The starting design is an antibody Fv modelled against a mostly helical surface of bacterial small ribosomal subunit protein bS20. Its heavy-chain loops cover a partly hydrophobic patch, while acidic light-chain residues face basic side chains nearby.

Target: MAHSRSAKKRIETIRKRTERNKSAKSALKTAIRRFEEAVQGDDKEQAREKLQKALVSIDKGVSKGILHKNTAARRKSRLTKKFNIITG

Starting design: VH: EVQLVQSGAEVKKPGESLKISCKGSGYSFANHPTGWVRQMPGKGLEWMGIINLGFRFIRYSPSFQGQVTISADKSITTAYLQWSSLKASDTAMYYCARYNPFPKDPEFDLWGQGTLVTVSS VL: DIVMTQTPLSSPVTLGQPASISCRSSQSDPGGDGDSDVSWLQQRPGQPPRLLIYEASNRLSGVPDRFSGSGAGTDFTLKISRVEAEDVGVYYCMQEYSRNPTFGGGTKVEIK

Binder residues carry H: or L: for the heavy or light chain, target residues have no prefix, and numbering runs sequentially along each chain. H:Phe55 in CDR-H2 lies between the stretch from Val39 to Ala47 and the target's C-terminal end. CDR-H3 surrounds Lys82, and the light chain forms salt bridges with Arg78 and Lys81.

Each step mutates the parent, the best design so far. All structures and outcomes here are computed, and none has been measured.

What happens with H:Gly54Asp, at a CDR-H2 glycine that grazes Gly41 and Asp42?

Prediction: The variant scores below the parent and is dropped. Its placement is uncertain, but an added carboxylate may crowd this target loop or repel Asp42.

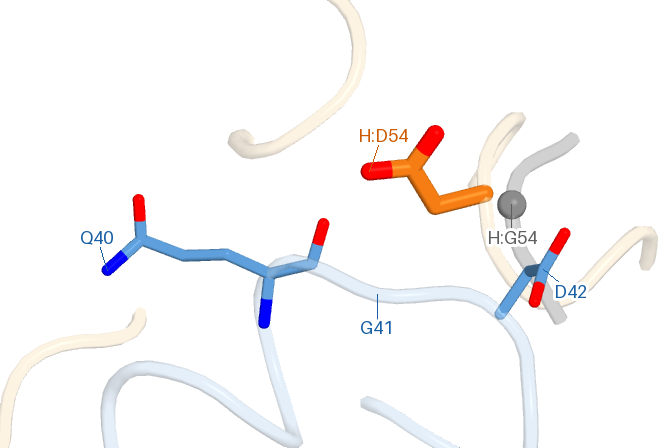
H:Gly54Asp, with the old residue in gray, the new in orange, and the target's Gln40, Gly41 and Asp42 in blue. Each close-up shows one of several predicted models, with close polar atoms joined by dashes; the text goes by what most predictions agree on, which may be fewer bonds.

H:Phe55 nestles against Val39, Gly41 through Lys44, Ala47, Ile86 and Thr87. What does the larger ring of H:Phe55Trp do?

Prediction: A large loss, so phenylalanine stays. The new contacts cannot be modelled reliably; the indole may be too bulky for this niche.

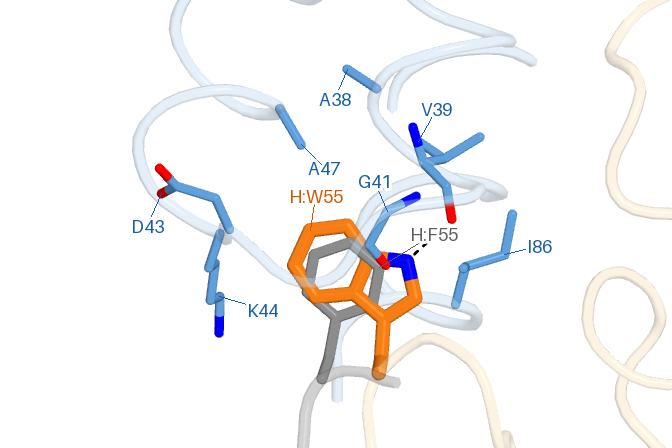
H:Phe55Trp among target residues including Val39, Lys44, Ala47 and Ile86.

How does H:Pro101Tyr/L:Ser98Gly fare, where the CDR-H3 proline rests on Ile86 and the CDR-L3 serine just reaches Ile85?

Prediction: It is a far poorer predicted binder and is discarded. No dependable arrangement emerges. Losing proline and adding glycine could loosen both loops, but neither mutation can be blamed individually.

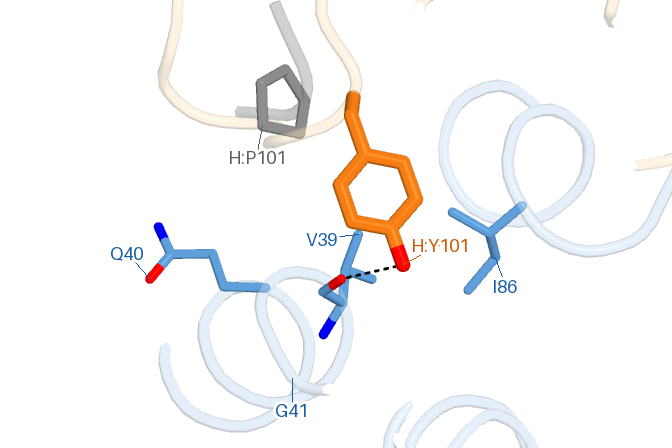
H:Pro101Tyr with target Val39, Gln40, Gly41 and Ile86.

In CDR-H1, H:Asn31 lies against Gln40. What follows from H:Asn31Lys?

Prediction: A gain, and this variant becomes the parent. The longer, positively charged lysine lies against the same glutamine, so the contacts do not clearly explain the benefit.

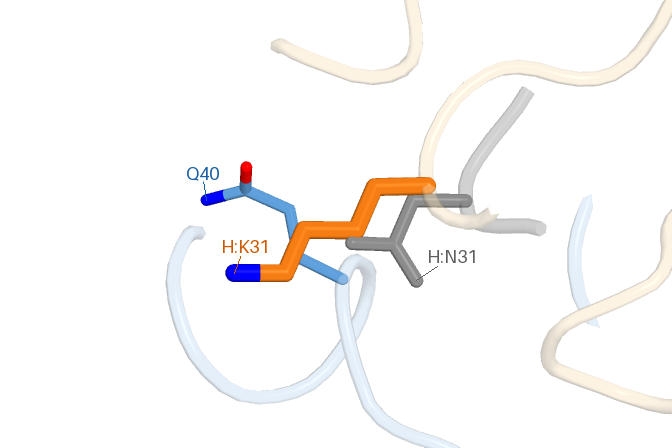
H:Asn31Lys beside target Gln40.

In this parent, L:Asp37 forms salt bridges with Arg74, Arg78 and Lys81, and L:Glu55 with both arginines. What does L:Asp37Ser/L:Glu55Asp change?

Prediction: It scores about level with the parent, which stays. Serine touches Lys81 and the shorter acid still pairs with Arg78, while L:Arg99 loses a hydrogen bond to the Asn84 backbone. The lost salt bridges may contribute little.

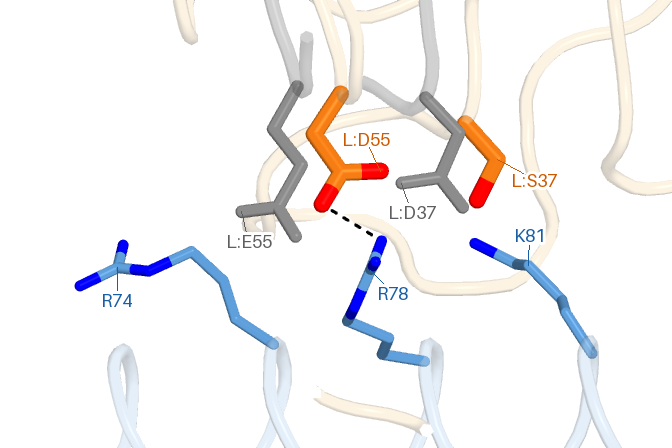
L:Asp37Ser/L:Glu55Asp with target Arg74, Arg78 and Lys81.

What about L:Ser36Gly, which removes a CDR-L1 side chain that brushes Arg74?

Prediction: No appreciable change, and the mutation is not kept. Glycine makes no lasting contact. L:Asp33 gains a hydrogen bond to Asn70 as L:Asp37 loses its bridge to Arg74, possibly an even trade.

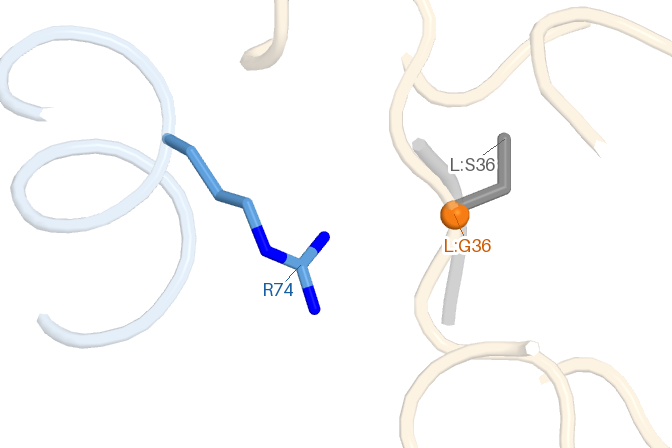
L:Ser36Gly near target Arg74.

L:Tyr97 in CDR-L3 leans on Lys81. How does L:Tyr97Gln compare?

Prediction: It is predicted to improve binding and is carried forward. Glutamine keeps the Lys81 contact, hydrogen-bonds to Ser77 and adds a backbone hydrogen bond with Asn84. A flexible amide probably suits this polar surface better than a ring, although nearby salt bridges also rearrange.

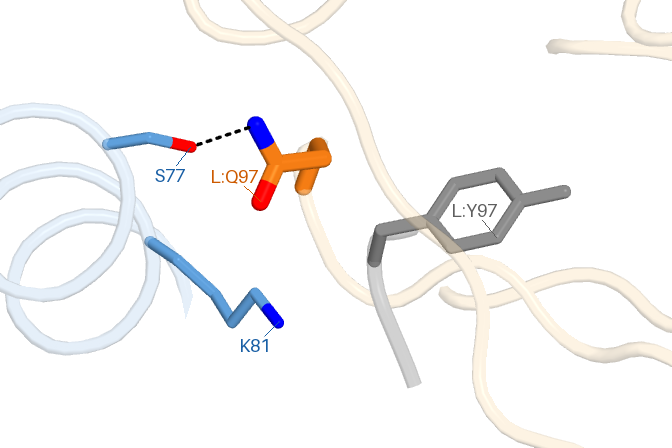
L:Tyr97Gln with target Ser77 and Lys81.

H:Lys104 in CDR-H3 only skims Glu36 and Arg78, while L:Gln97 meets Ser77, Lys81 and Asn84. Where does H:Lys104Asp/L:Gln97Tyr land?

Prediction: It scores below the parent and is set aside. Aspartate gains a salt bridge with Arg75, but tyrosine lacks glutamine's hydrogen bonds. Undoing the previous step could account for the loss, leaving the aspartate's own effect unclear.

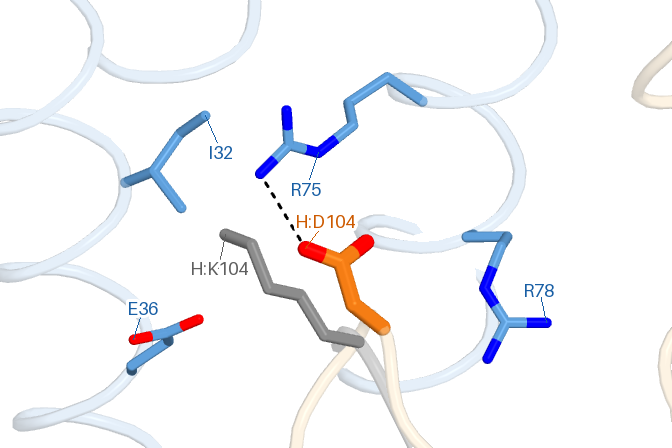
H:Lys104Asp with target Ile32, Glu36, Arg75 and Arg78.

H:Phe55 occupies its niche by Val39 and Ile86, and H:Tyr99 contacts Lys82, Ile85 and Ile86. What comes of changing both rings with H:Phe55His/H:Tyr99Phe?

Prediction: The pair is predicted to impair binding severely, and the parent stands. Neither ring can be placed with confidence. Together with the tryptophan result, this suggests that the niche prefers phenylalanine's size and hydrophobicity, though losing the tyrosine hydroxyl may also matter.

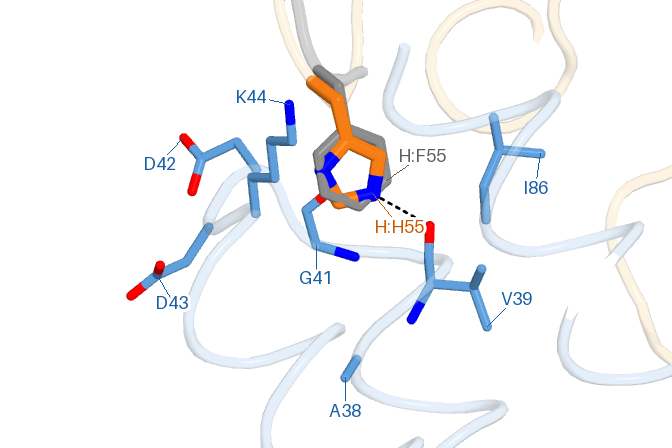
H:Phe55His among target residues including Val39, Asp42, Lys44 and Ile86.

H:Arg59 hydrogen-bonds to the Ile85 backbone and touches Gly88, while L:Asp35 has glancing contact with Ala73, Arg74 and Ser77. What does H:Arg59His/L:Asp35Tyr bring?

Prediction: Roughly a tie, so neither is adopted. Histidine has no stable hold on the target, whereas tyrosine settles against Ala73, Arg74 and Ser77. The effects may cancel.

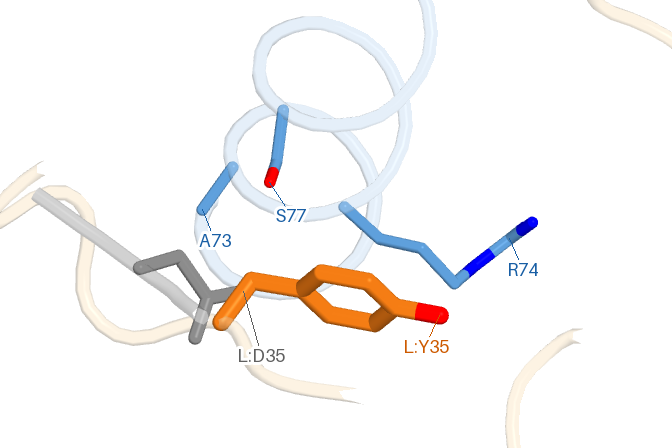
L:Asp35Tyr with target Ala73, Arg74 and Ser77.

H:His32 has no persistent target contact, and H:Phe102 rests against Gln40 with a backbone hydrogen bond to Lys82. How does H:His32Tyr/H:Phe102Arg do?

Prediction: It is a better predicted binder and becomes the parent. Arginine retains those contacts, reaches Glu36 and hydrogen-bonds to Gln40, which tyrosine only grazes. H:Pro101 also gains contact with Val39 and Gln40. A long, positive donor plausibly suits this acid and amide, but the credit belongs to the pair.

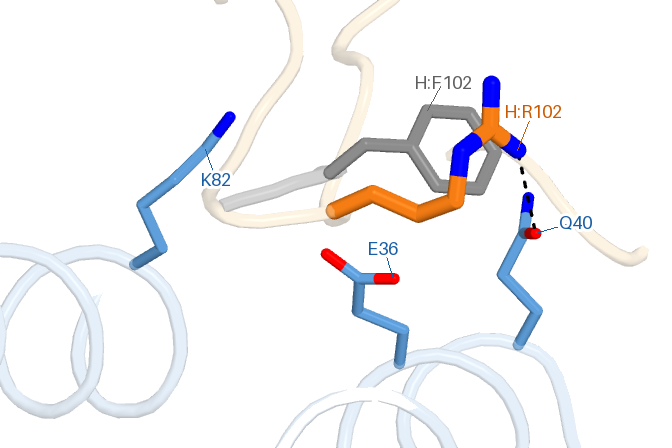
H:Phe102Arg with target Glu36, Gln40 and Lys82.

With H:Arg102 now meeting Glu36, Gln40 and Lys82, and L:Gly34 lightly touching Arg74, what is the effect of H:Arg102His/L:Gly34Ile?

Prediction: A large predicted loss, and both are dropped. Histidine keeps the bonds to Gln40 and Lys82 but misses Glu36, and isoleucine meets Asn70. H:Lys31, H:Pro101 and H:Lys104 also lose interactions with Gln40 or Glu36. This step cannot separate the two mutations.

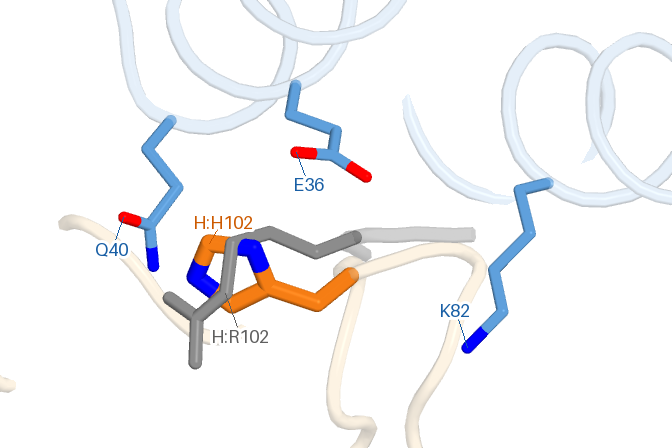
H:Arg102His in the double mutant, with target Glu36, Gln40 and Lys82.

And what if H:Arg102His comes alone, replacing that same arginine beside Glu36 and Gln40?

Prediction: It scores below the parent, so arginine remains. Histidine again misses Glu36, H:Lys31 loses its backbone bond with Gln40, and H:Pro101 leaves Val39 and Gln40. Arginine's reach and charge seem useful here. The steeper loss of the pair suggests that L:Gly34Ile adds a cost in that combination.

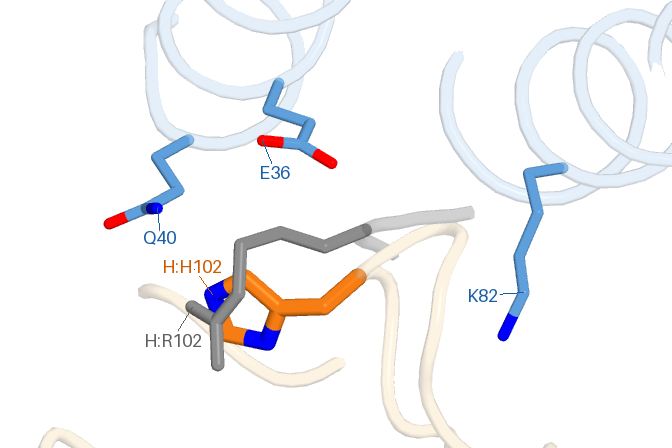
H:Arg102His alone, with target Glu36, Gln40 and Lys82.

L:Asp37 in CDR-L1 now pairs with Arg78 and Lys81. What does L:Asp37His do?

Prediction: Predicted binding is essentially unchanged, and the parent is retained. Histidine lies against both residues and hydrogen-bonds to Ser77, perhaps making up for the charge. As serine is also tolerated in an earlier pair, an acid seems optional here.

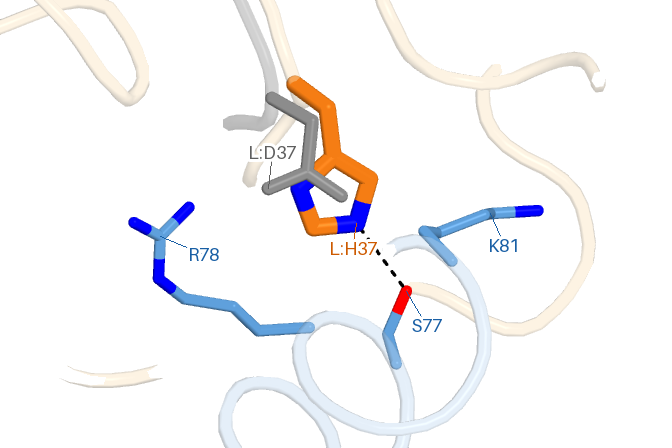
L:Asp37His with target Ser77, Arg78 and Lys81.

L:Asp29 hydrogen-bonds to Ser77 and forms a salt bridge with Lys81, and L:Gly34 brushes Arg74. How does L:Asp29Tyr/L:Gly34Pro turn out?

Prediction: It scores on a par with the parent and is not carried forward. Tyrosine rests on Lys81, and proline makes no consistent contact. Neighbouring acids may already supply enough negative charge.

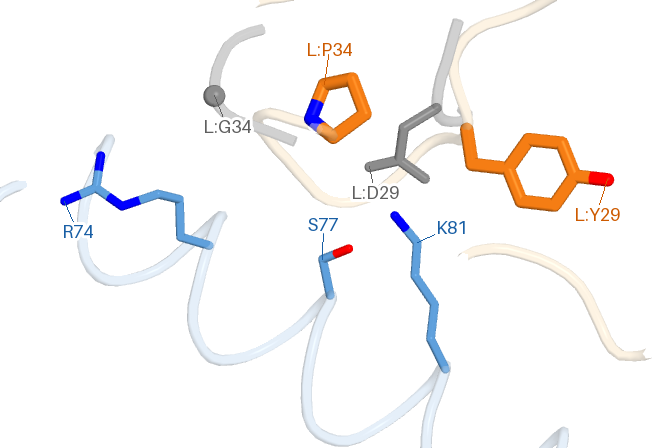
L:Asp29Tyr/L:Gly34Pro with target Arg74, Ser77 and Lys81.

The best design overall carries H:Asn31Lys/H:His32Tyr/H:Phe102Arg/L:Tyr97Gln. It is a far better predicted binder than the start, with an interface modelled at moderate confidence.

Final design: VH: EVQLVQSGAEVKKPGESLKISCKGSGYSFAKYPTGWVRQMPGKGLEWMGIINLGFRFIRYSPSFQGQVTISADKSITTAYLQWSSLKASDTAMYYCARYNPRPKDPEFDLWGQGTLVTVSS VL: DIVMTQTPLSSPVTLGQPASISCRSSQSDPGGDGDSDVSWLQQRPGQPPRLLIYEASNRLSGVPDRFSGSGAGTDFTLKISRVEAEDVGVYYCMQEQSRNPTFGGGTKVEIK

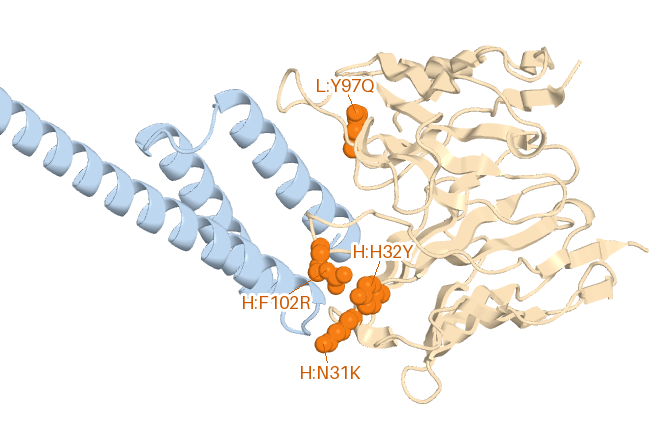
The final complex, with the target in pale blue, the binder in pale orange and the side chains that differ from the start as orange spheres.

What, then, does bS20 want from a binder? The predictions favor hydrophobic cover around Val39 and Ile86, built on H:Phe55 with H:Phe57, H:Tyr99 and H:Pro101, while backbone hydrogen bonds tie CDR-H3 to Arg78 and Lys82. Near Glu36 and Gln40 they favor long, positive side chains, as in H:Lys31 and H:Arg102. Beside Lys81 they prefer the amide of L:Gln97 to tyrosine. The light chain presents acids to Arg78 and Lys81, yet several can be replaced with little predicted effect.

The predictions argue against aspartate at H:Gly54, tryptophan at H:Phe55 and histidine at H:Arg102. Histidine at H:Phe55, tyrosine at H:Pro101 and isoleucine at L:Gly34 also look risky, although each appears only alongside another mutation.